The target is an EthD domain-containing protein: MAAKNILKVEAFHYKLDSVSDEAFEKYVHQVLTPKWVALVKRHNVLRYTSTITPSTFSKEFGPVLEQTRPGWQMNEAHLTITYYVRNIDEMKAIVADPEYESRGRDTEVGWIDTSKGQVKIGWETTYLEDGKVINTVVDE

The starting nanobody, numbered sequentially along its chain: EVQLVESGGGLVQPGRSLTLSCAASGFTISTFFLGWYRQAPGKQRELVAAILSQDTIYADSVKGRFTISRDNAKNSIYLQMNSLRPEDTALYYCAAFGEGYDRAYWGQGTQVTVSS

This is the structural model for those sequences.
Amino acid sequence: MAAKNILKVEAFHYKLDSVSDEAFEKYVHQVLTPKWVALVKRHNVLRYTSTITPSTFSKEFGPVLEQTRPGWQMNEAHLTITYYVRNIDEMKAIVADPEYESRGRDTEVGWIDTSKGQVKIGWETTYLEDGKVINTVVDE
Amino acid sequence: EVQLVESGGGLVQPGRSLTLSCAASGFTISTFFLGWYRQAPGKQRELVAAILSQDTIYADSVKGRFTISRDNAKNSIYLQMNSLRPEDTALYYCAAFGEGYDRAYWGQGTQVTVSS
């Protein structure tokens, strides 16, 4: 069985209250990503994605979550940037890049609340992809 | 050297209009992302308006009152501010993001004060 060892790094970001959901989505696609992707690419990141989370999902699913798992919380980050890398040293190299500020942090002024954020790091294994079960077996 | 210089600020009464200008030198604005931002005392800098690669956007608080535009022949960016309110009082900055290794470029700002 192929290795399950791809390192997933998630960075959670919060937009400023003054920025609408629509404007934030345009910023991510048209400003942040074009500047950031070049840096990410030269560090041979395996996969790089953005997840944009409008507040509507908390409204839609929050009551379901409260009913099924009382006390659990929806994560409220507006943007999750996800990196797939081989090890932590690859992430350290990204942060140490001389263009980290010019391609990353500089783009955030006026859009991102830089006083907030979280990072989560873990090993990811895929068990179902495009309708196919992989890296496990089905208990029928 | 890349430089952005704002002008056109001043003291005006509520309901009046101002046009801010931003003259760029050292690069051609026709190829860059461009924005106007503002910062009131004790508050964080916020977006006012931006020309993106495919869209033009405005902060909700200024929609319908402010218009961003560019004039490539004059290498300049403008912000037309109509129906000004006291809460529009701020230091207004023009910004352009650099390509490659360049950092973001910011002007020194131009003060807009809306007061009766």
């Amino acid at each position: 069985m192929a290795a399950k060892n791809i390192l997933k790094v998630e960075a959670f970001h919060y937009k400023l209250d003054s920025v609408s959901d629509e404007a934030f989505e345009k910023y991510v696609h048209q400003v942040l990503t074009p500047k950031w992707v070049a840096l990410v690419k030269r560090h041979n990141v395996l996969r790089y994605t953005s997840t944009i989370t409008p507040s509507t999902f908390s409204k839609e699913f929050g009551p379901v979550l409260e009913q099924t798992r009382p006390g659990w919380q929806m994560n409220e980050a507006h943007l999750t940037i996800t990196y797939y890398v081989r090890n932590i040293d690859e992430m350290k190299a990204i942060v140490a890049d001389p263009e980290y500020e010019s391609r990353g942090r500089d783009t955030e002024v006026g859009w991102i609340d830089t006083s907030k954020g979280q990072v989560k790091i873990g090993w990811e294994t895929t068990y179902l992809e495009d309708g196919k079960v992989i890296n496990t077996v089905v208990d029928e | 050297e890349v430089q952005l210089v704002e002008s056109g600020g001043g003291l005006v009464q509520p309901g009046r209009s101002l046009t801010l200008s931003c003259a760029a030198s050292g690069f051609t604005i026709s190829t860059f992302f461009l924005g106007w931002y503002r910062q009131a005392p004790g508050k964080q800098r916020e977006l006012v308006a931006a020309i993106l690669s495919q869209d033009t956007i405005y902060a909700d608080s200024v929609k319908g009152r402010f218009t961003i535009s560019r004039d490539n022949a004059k290498n300049s960016i403008y912000l037309q501010m109509n129906s000004l309110r006291p809460e529009d009082t701020a230091l207004y900055y023009c910004a352009a993001f650099g390509e490659g290794y360049d950092r973001a470029y910011w002007g020194q700002g131009t003060q807009v004060t809306v007061s009766s």

All structures here are modeled, so every effect on binding is a prediction rather than a measurement.

In trial 1, after I57->W in CDR2, the binder is predicted to show a large loss in affinity relative to the parent (the best design so far, here the starting one). Binder I57 rests against target A23 and W111. Tryptophan gives no reliable binding pose, suggesting that its rings are too bulky here.

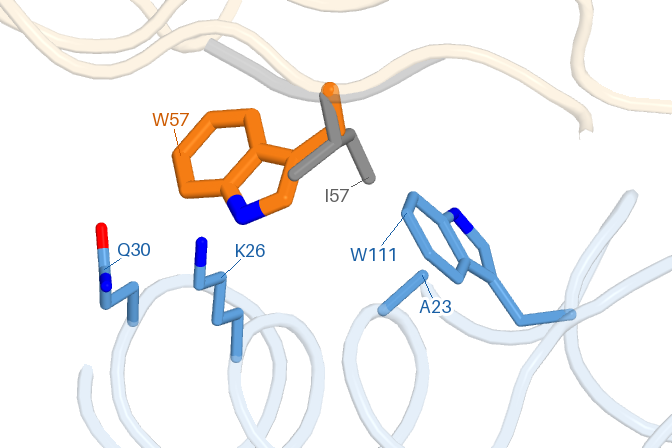
I57->W overlaid on the parent's pose, with the old side chain gray, the new one orange, and target A23, K26, Q30 and W111 blue. These views use one predicted model apiece and draw its polar contacts as dashes; the text follows the consensus of the predictions, so the two can differ.

In trial 2, under S53->D in CDR2, predicted affinity moves sharply downward. The serine only grazes target Q30, and the variant cannot be placed with confidence. So light a contact does not explain the size of the loss.

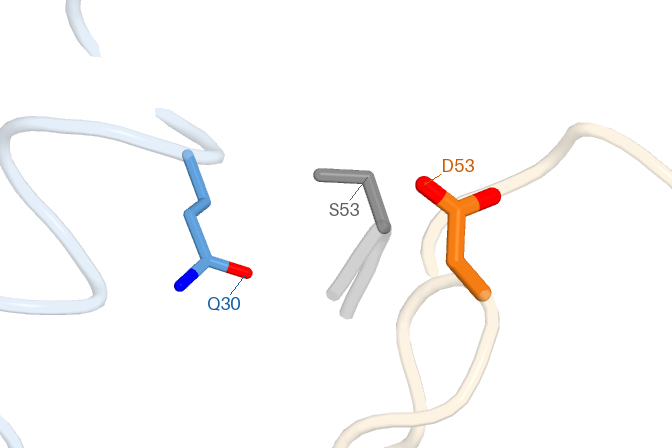
S53->D overlaid on the parent's pose, beside target Q30.

In trial 3, variant G98->Q in CDR3 is predicted to be strongly affinity-lowering. Binder G98 makes a backbone hydrogen bond to target K35, whereas the glutamine variant has no dependable pose. The loop may need glycine's small size or flexibility to make that approach.

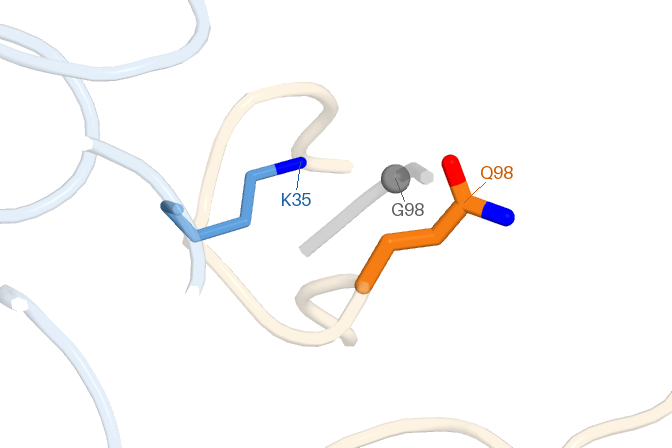
G98->Q overlaid on the parent's pose, beside target K35.

In trial 4, after R103->W in CDR3, the binder shows a large computed loss in affinity. The arginine lies against target S102. With tryptophan the complex is uncertain, perhaps because a rigid ring cannot follow the path of a flexible, charged chain.

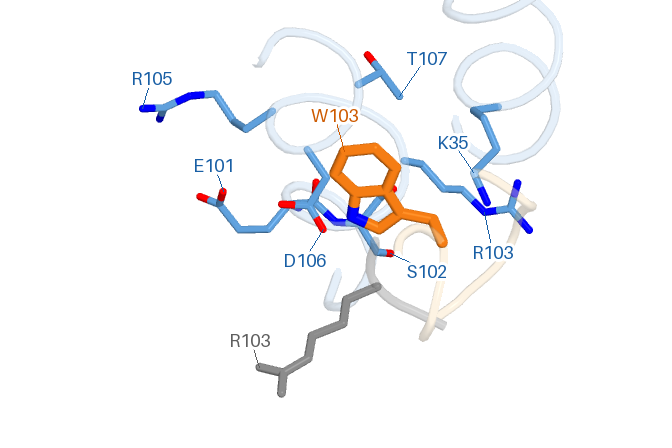
Binder R103->W overlaid on the parent's pose, near target K35, S102, D106 and T107.

In trial 5, under I57->Y, modeled affinity falls steeply. Isoleucine's packing against target A23 and W111 gives way to an unreliable pose. As with tryptophan, an aromatic ring appears to fit poorly.

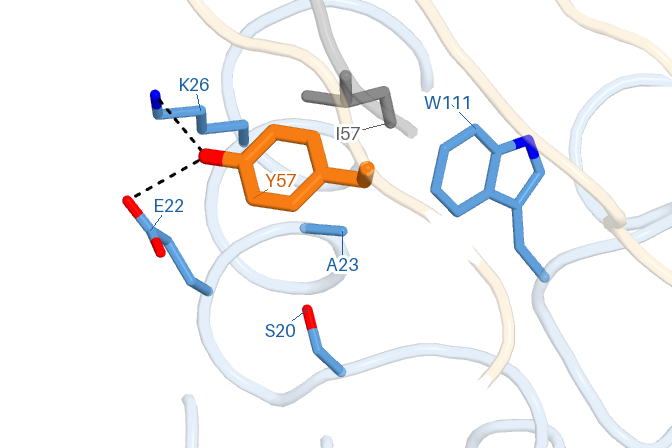
I57->Y with target S20, E22, A23, K26 and W111.

In trial 6, variant D55->A in CDR2 is computed to be strongly affinity-lowering. The aspartate forms a salt bridge with target K26 and hydrogen bonds with target Q30. Alanine has no carboxylate to offer them, which probably explains why no convincing complex emerges.

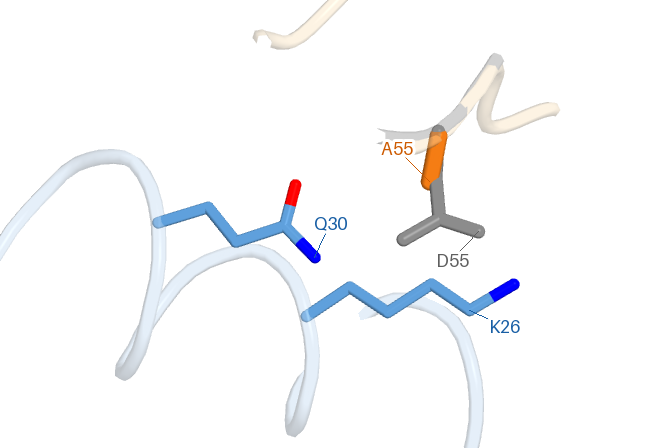
D55->A with target K26 and Q30.

In trial 7, after G100->D in CDR3, the binder is expected to lose much of the parent's affinity. The glycine brushes target K35, E99, S102 and R103, while the variant's placement is unresolved. Aspartate might crowd this space or repel target E99.

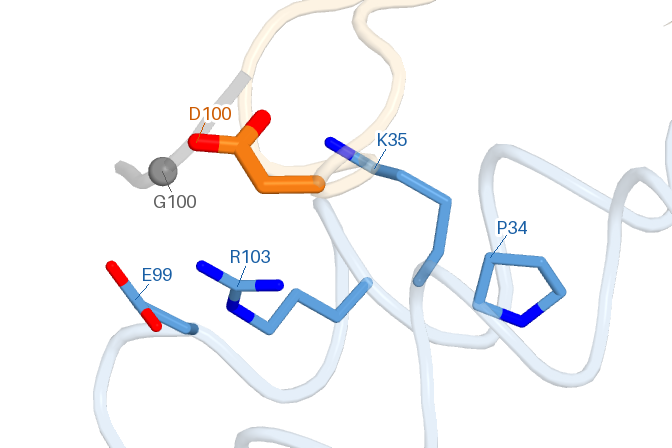
G100->D overlaid on the parent's pose, near target P34, K35, E99 and R103.

In trial 8, under F33->H in CDR1, predicted affinity moves upward, and this variant becomes the parent. Phenylalanine touches target V31 and W111, while histidine keeps only V31. Binder A50 now meets target W111, binder L47 gains a backbone-to-backbone hydrogen bond with target G110, and binder S53 gains a hydrogen bond to target Q30.

In exchange, binder F97 leaves target V31, and backbone hydrogen bonds are lost from binder D55 to target Q30 and from binder A104 to target D106. The smaller ring may let the whole binding face settle into a better fit.

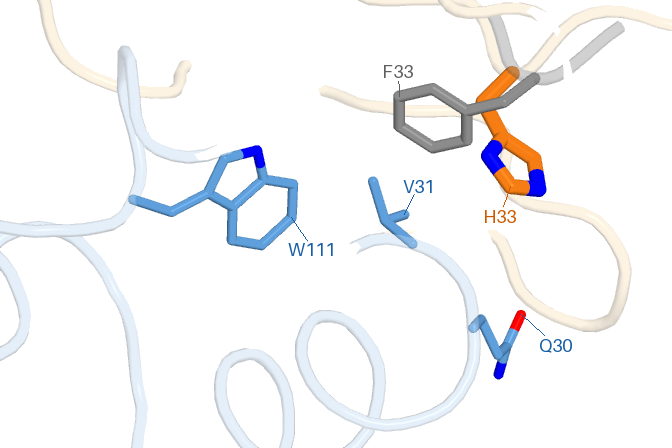
F33->H with target Q30, V31 and W111.

In trial 9, variant I57->N is modeled as strongly affinity-lowering. In the new parent, the isoleucine contacts target A23, K26 and W111. Asparagine is similar in size but polar, and it yields no trustworthy pose, so hydrophobicity seems to matter as well as size.

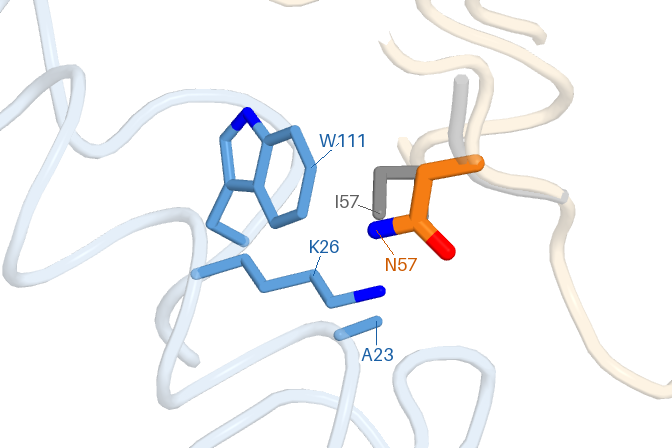
I57->N overlaid on the parent's pose, near target A23, K26 and W111.

In trial 10, after I57->W on the H33 parent, the binder again shows a large predicted loss in affinity. No clear pose replaces the packing on target A23, K26 and W111. Histidine at position 33 apparently opens no room for tryptophan.

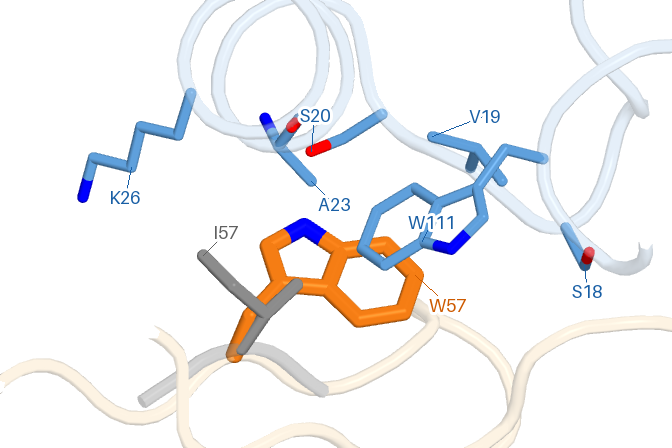
I57->W overlaid on the parent's pose, near target V19, A23, K26 and W111.

In trial 11, under L52->V in CDR2, computed affinity drops far below the parent's. Leucine spans K26, Q30 and V31 on a target helix. Valine leaves the pose in doubt, plausibly because its shorter, beta-branched side chain cannot reach across them.

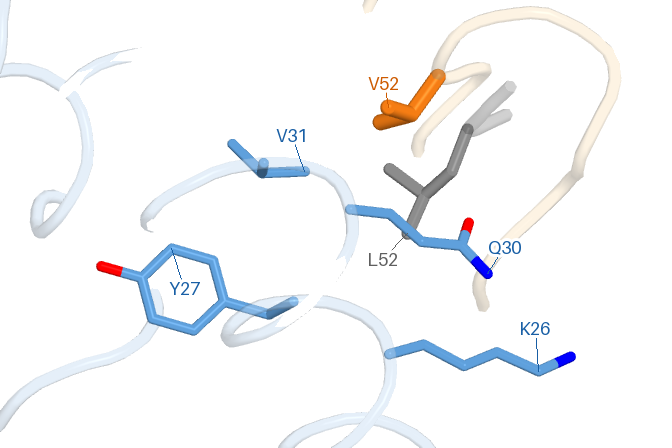
L52->V with target K26, Y27, Q30 and V31.

In trial 12, variant D102->L in CDR3 is predicted to be roughly affinity-preserving, and the parent is kept. The aspartate sits near the like charge of target E99 and makes a backbone hydrogen bond to target S102. Leucine instead packs against target E99, S102 and R103, while binder Q54 loses its packing on target Q30. The gains and losses may cancel.

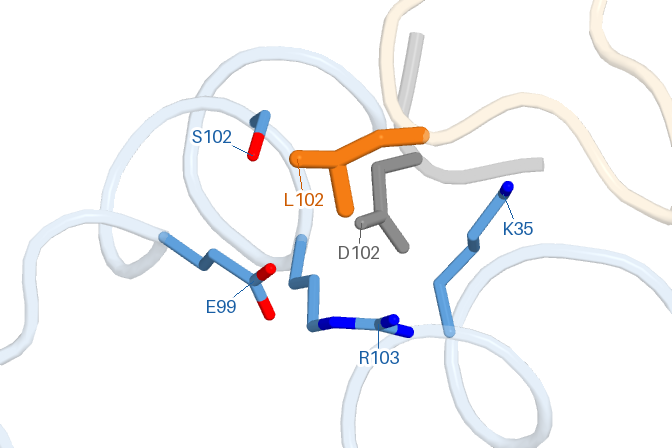
D102->L with target K35, E99, S102 and R103.

In trial 13, after D55->I, the binder shows a large modeled loss in affinity. Isoleucine cannot reproduce the salt bridge to target K26 or the hydrogen bond to target Q30, and its pose is uncertain. Together with the alanine variant, this suggests that nonpolar packing cannot replace those bonds.

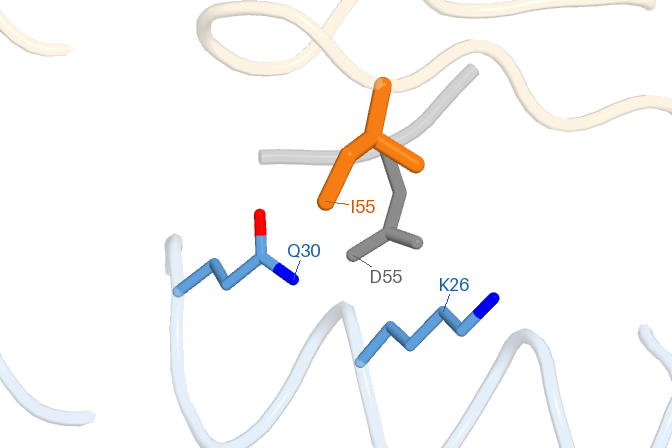
D55->I overlaid on the parent's pose, beside target K26 and Q30.

In trial 14, under A50->L in CDR2, expected affinity moves far downward. Alanine's methyl group already touches target W111. The leucine variant has no credible pose, probably because the larger side chain crowds that ring.

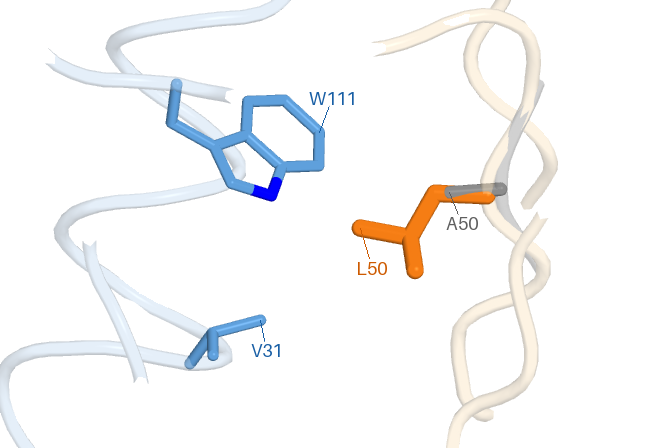
A50->L overlaid on the parent's pose, beside target V31 and W111.

In trial 15, variant Y101->A in CDR3 is predicted to be affinity-enhancing, and the substitution is carried forward. The parent's tyrosine only skims target K35, whereas alanine nestles against target E99 and makes a backbone hydrogen bond to target S102. Removing the ring may let the loop come closer.

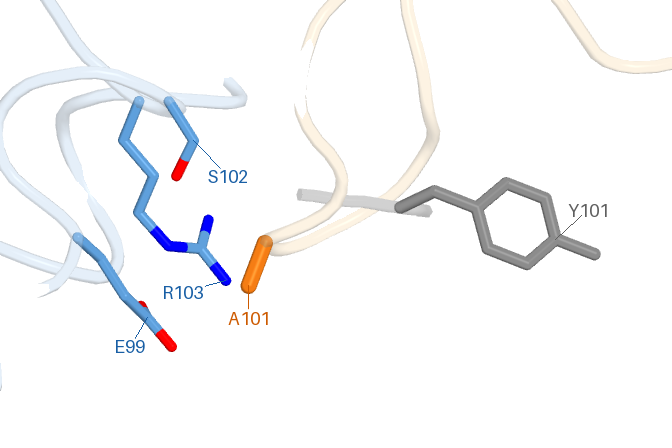
Y101->A with the earlier binder overlaid on the new pose, near target E99, S102 and R103.

In trial 16, after A101->Q, the binder shows a predicted loss in affinity, and alanine stays. Glutamine still touches target E99, but the backbone hydrogen bond to target S102 disappears. Like tyrosine, it may be too large for that close approach.

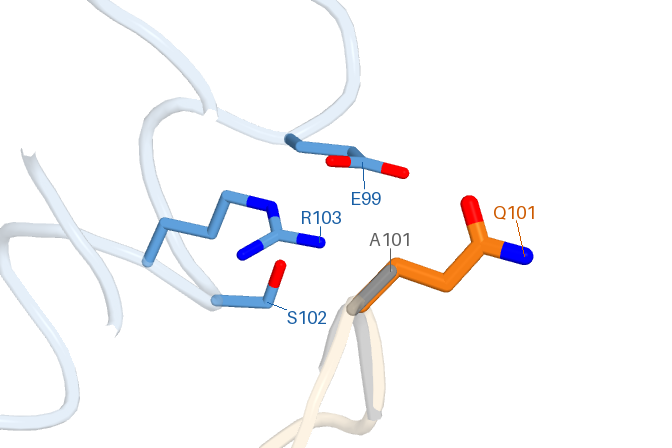
A101->Q with target E99, S102 and R103.

In trial 17, under A104->N in CDR3, computed affinity moves upward, and the substitution is kept. Both side chains lie against target D106. A polar amide may suit this acidic neighbor better, but the contacts themselves do not explain the gain.

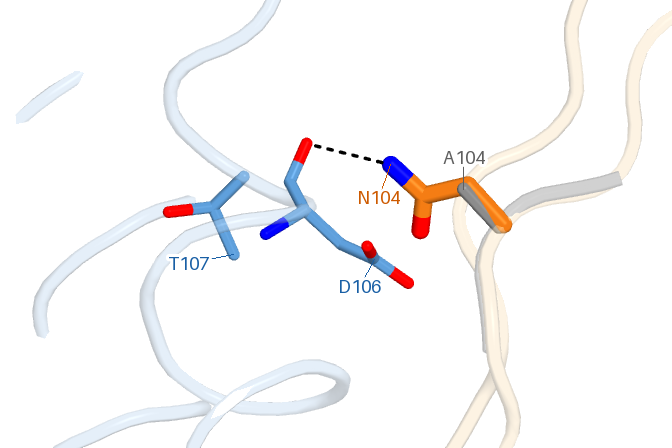
A104->N with target D106 and T107.

The best design of the series carries F33->H, Y101->A and A104->N. It has a confidently modeled interface and is predicted to bind far better than the starting nanobody.

Its sequence: EVQLVESGGGLVQPGRSLTLSCAASGFTISTFHLGWYRQAPGKQRELVAAILSQDTIYADSVKGRFTISRDNAKNSIYLQMNSLRPEDTALYYCAAFGEGADRNYWGQGTQVTVSS

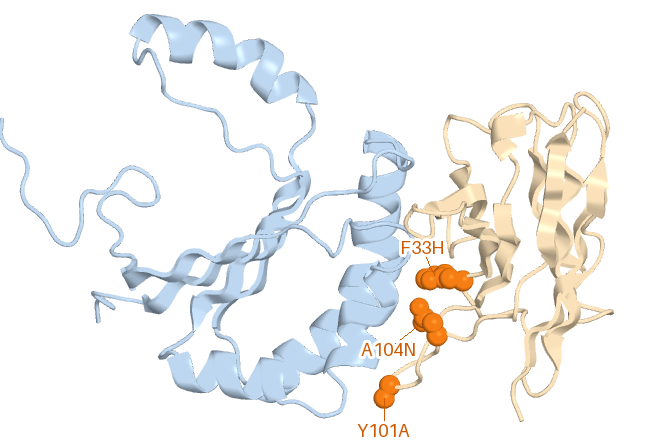
The whole final complex, with the target pale blue, the binder pale orange, and the side chains that differ from the start as orange spheres.

The predictions favor a binder that fits closely around target W111, using Y37, L47, A50 and I57. Position 50 does better with a small side chain, and position 57 with an aliphatic one than an aromatic or polar one. Framework residues Y37 and L47 also supply hydrogen bonds, though no trial tests them. Along the target helix bearing K26, Q30 and V31, the favored binder residues are histidine over phenylalanine at 33, leucine for its reach at 52, serine for hydrogen bonding at 53, and aspartate for the salt bridge at 55.

In the binder's CDR3, the predictions favor glycine at 98 and 100, both making backbone hydrogen bonds to target K35 in the final model, along with a small residue at 101, arginine over tryptophan at 103 and asparagine at 104. Position 102 accepts either aspartate or leucine. They argue against extra bulk at binder positions 50, 57, 98 and 101, a shorter side chain at 52, aspartate at 53 or 100, and a nonpolar residue at 55.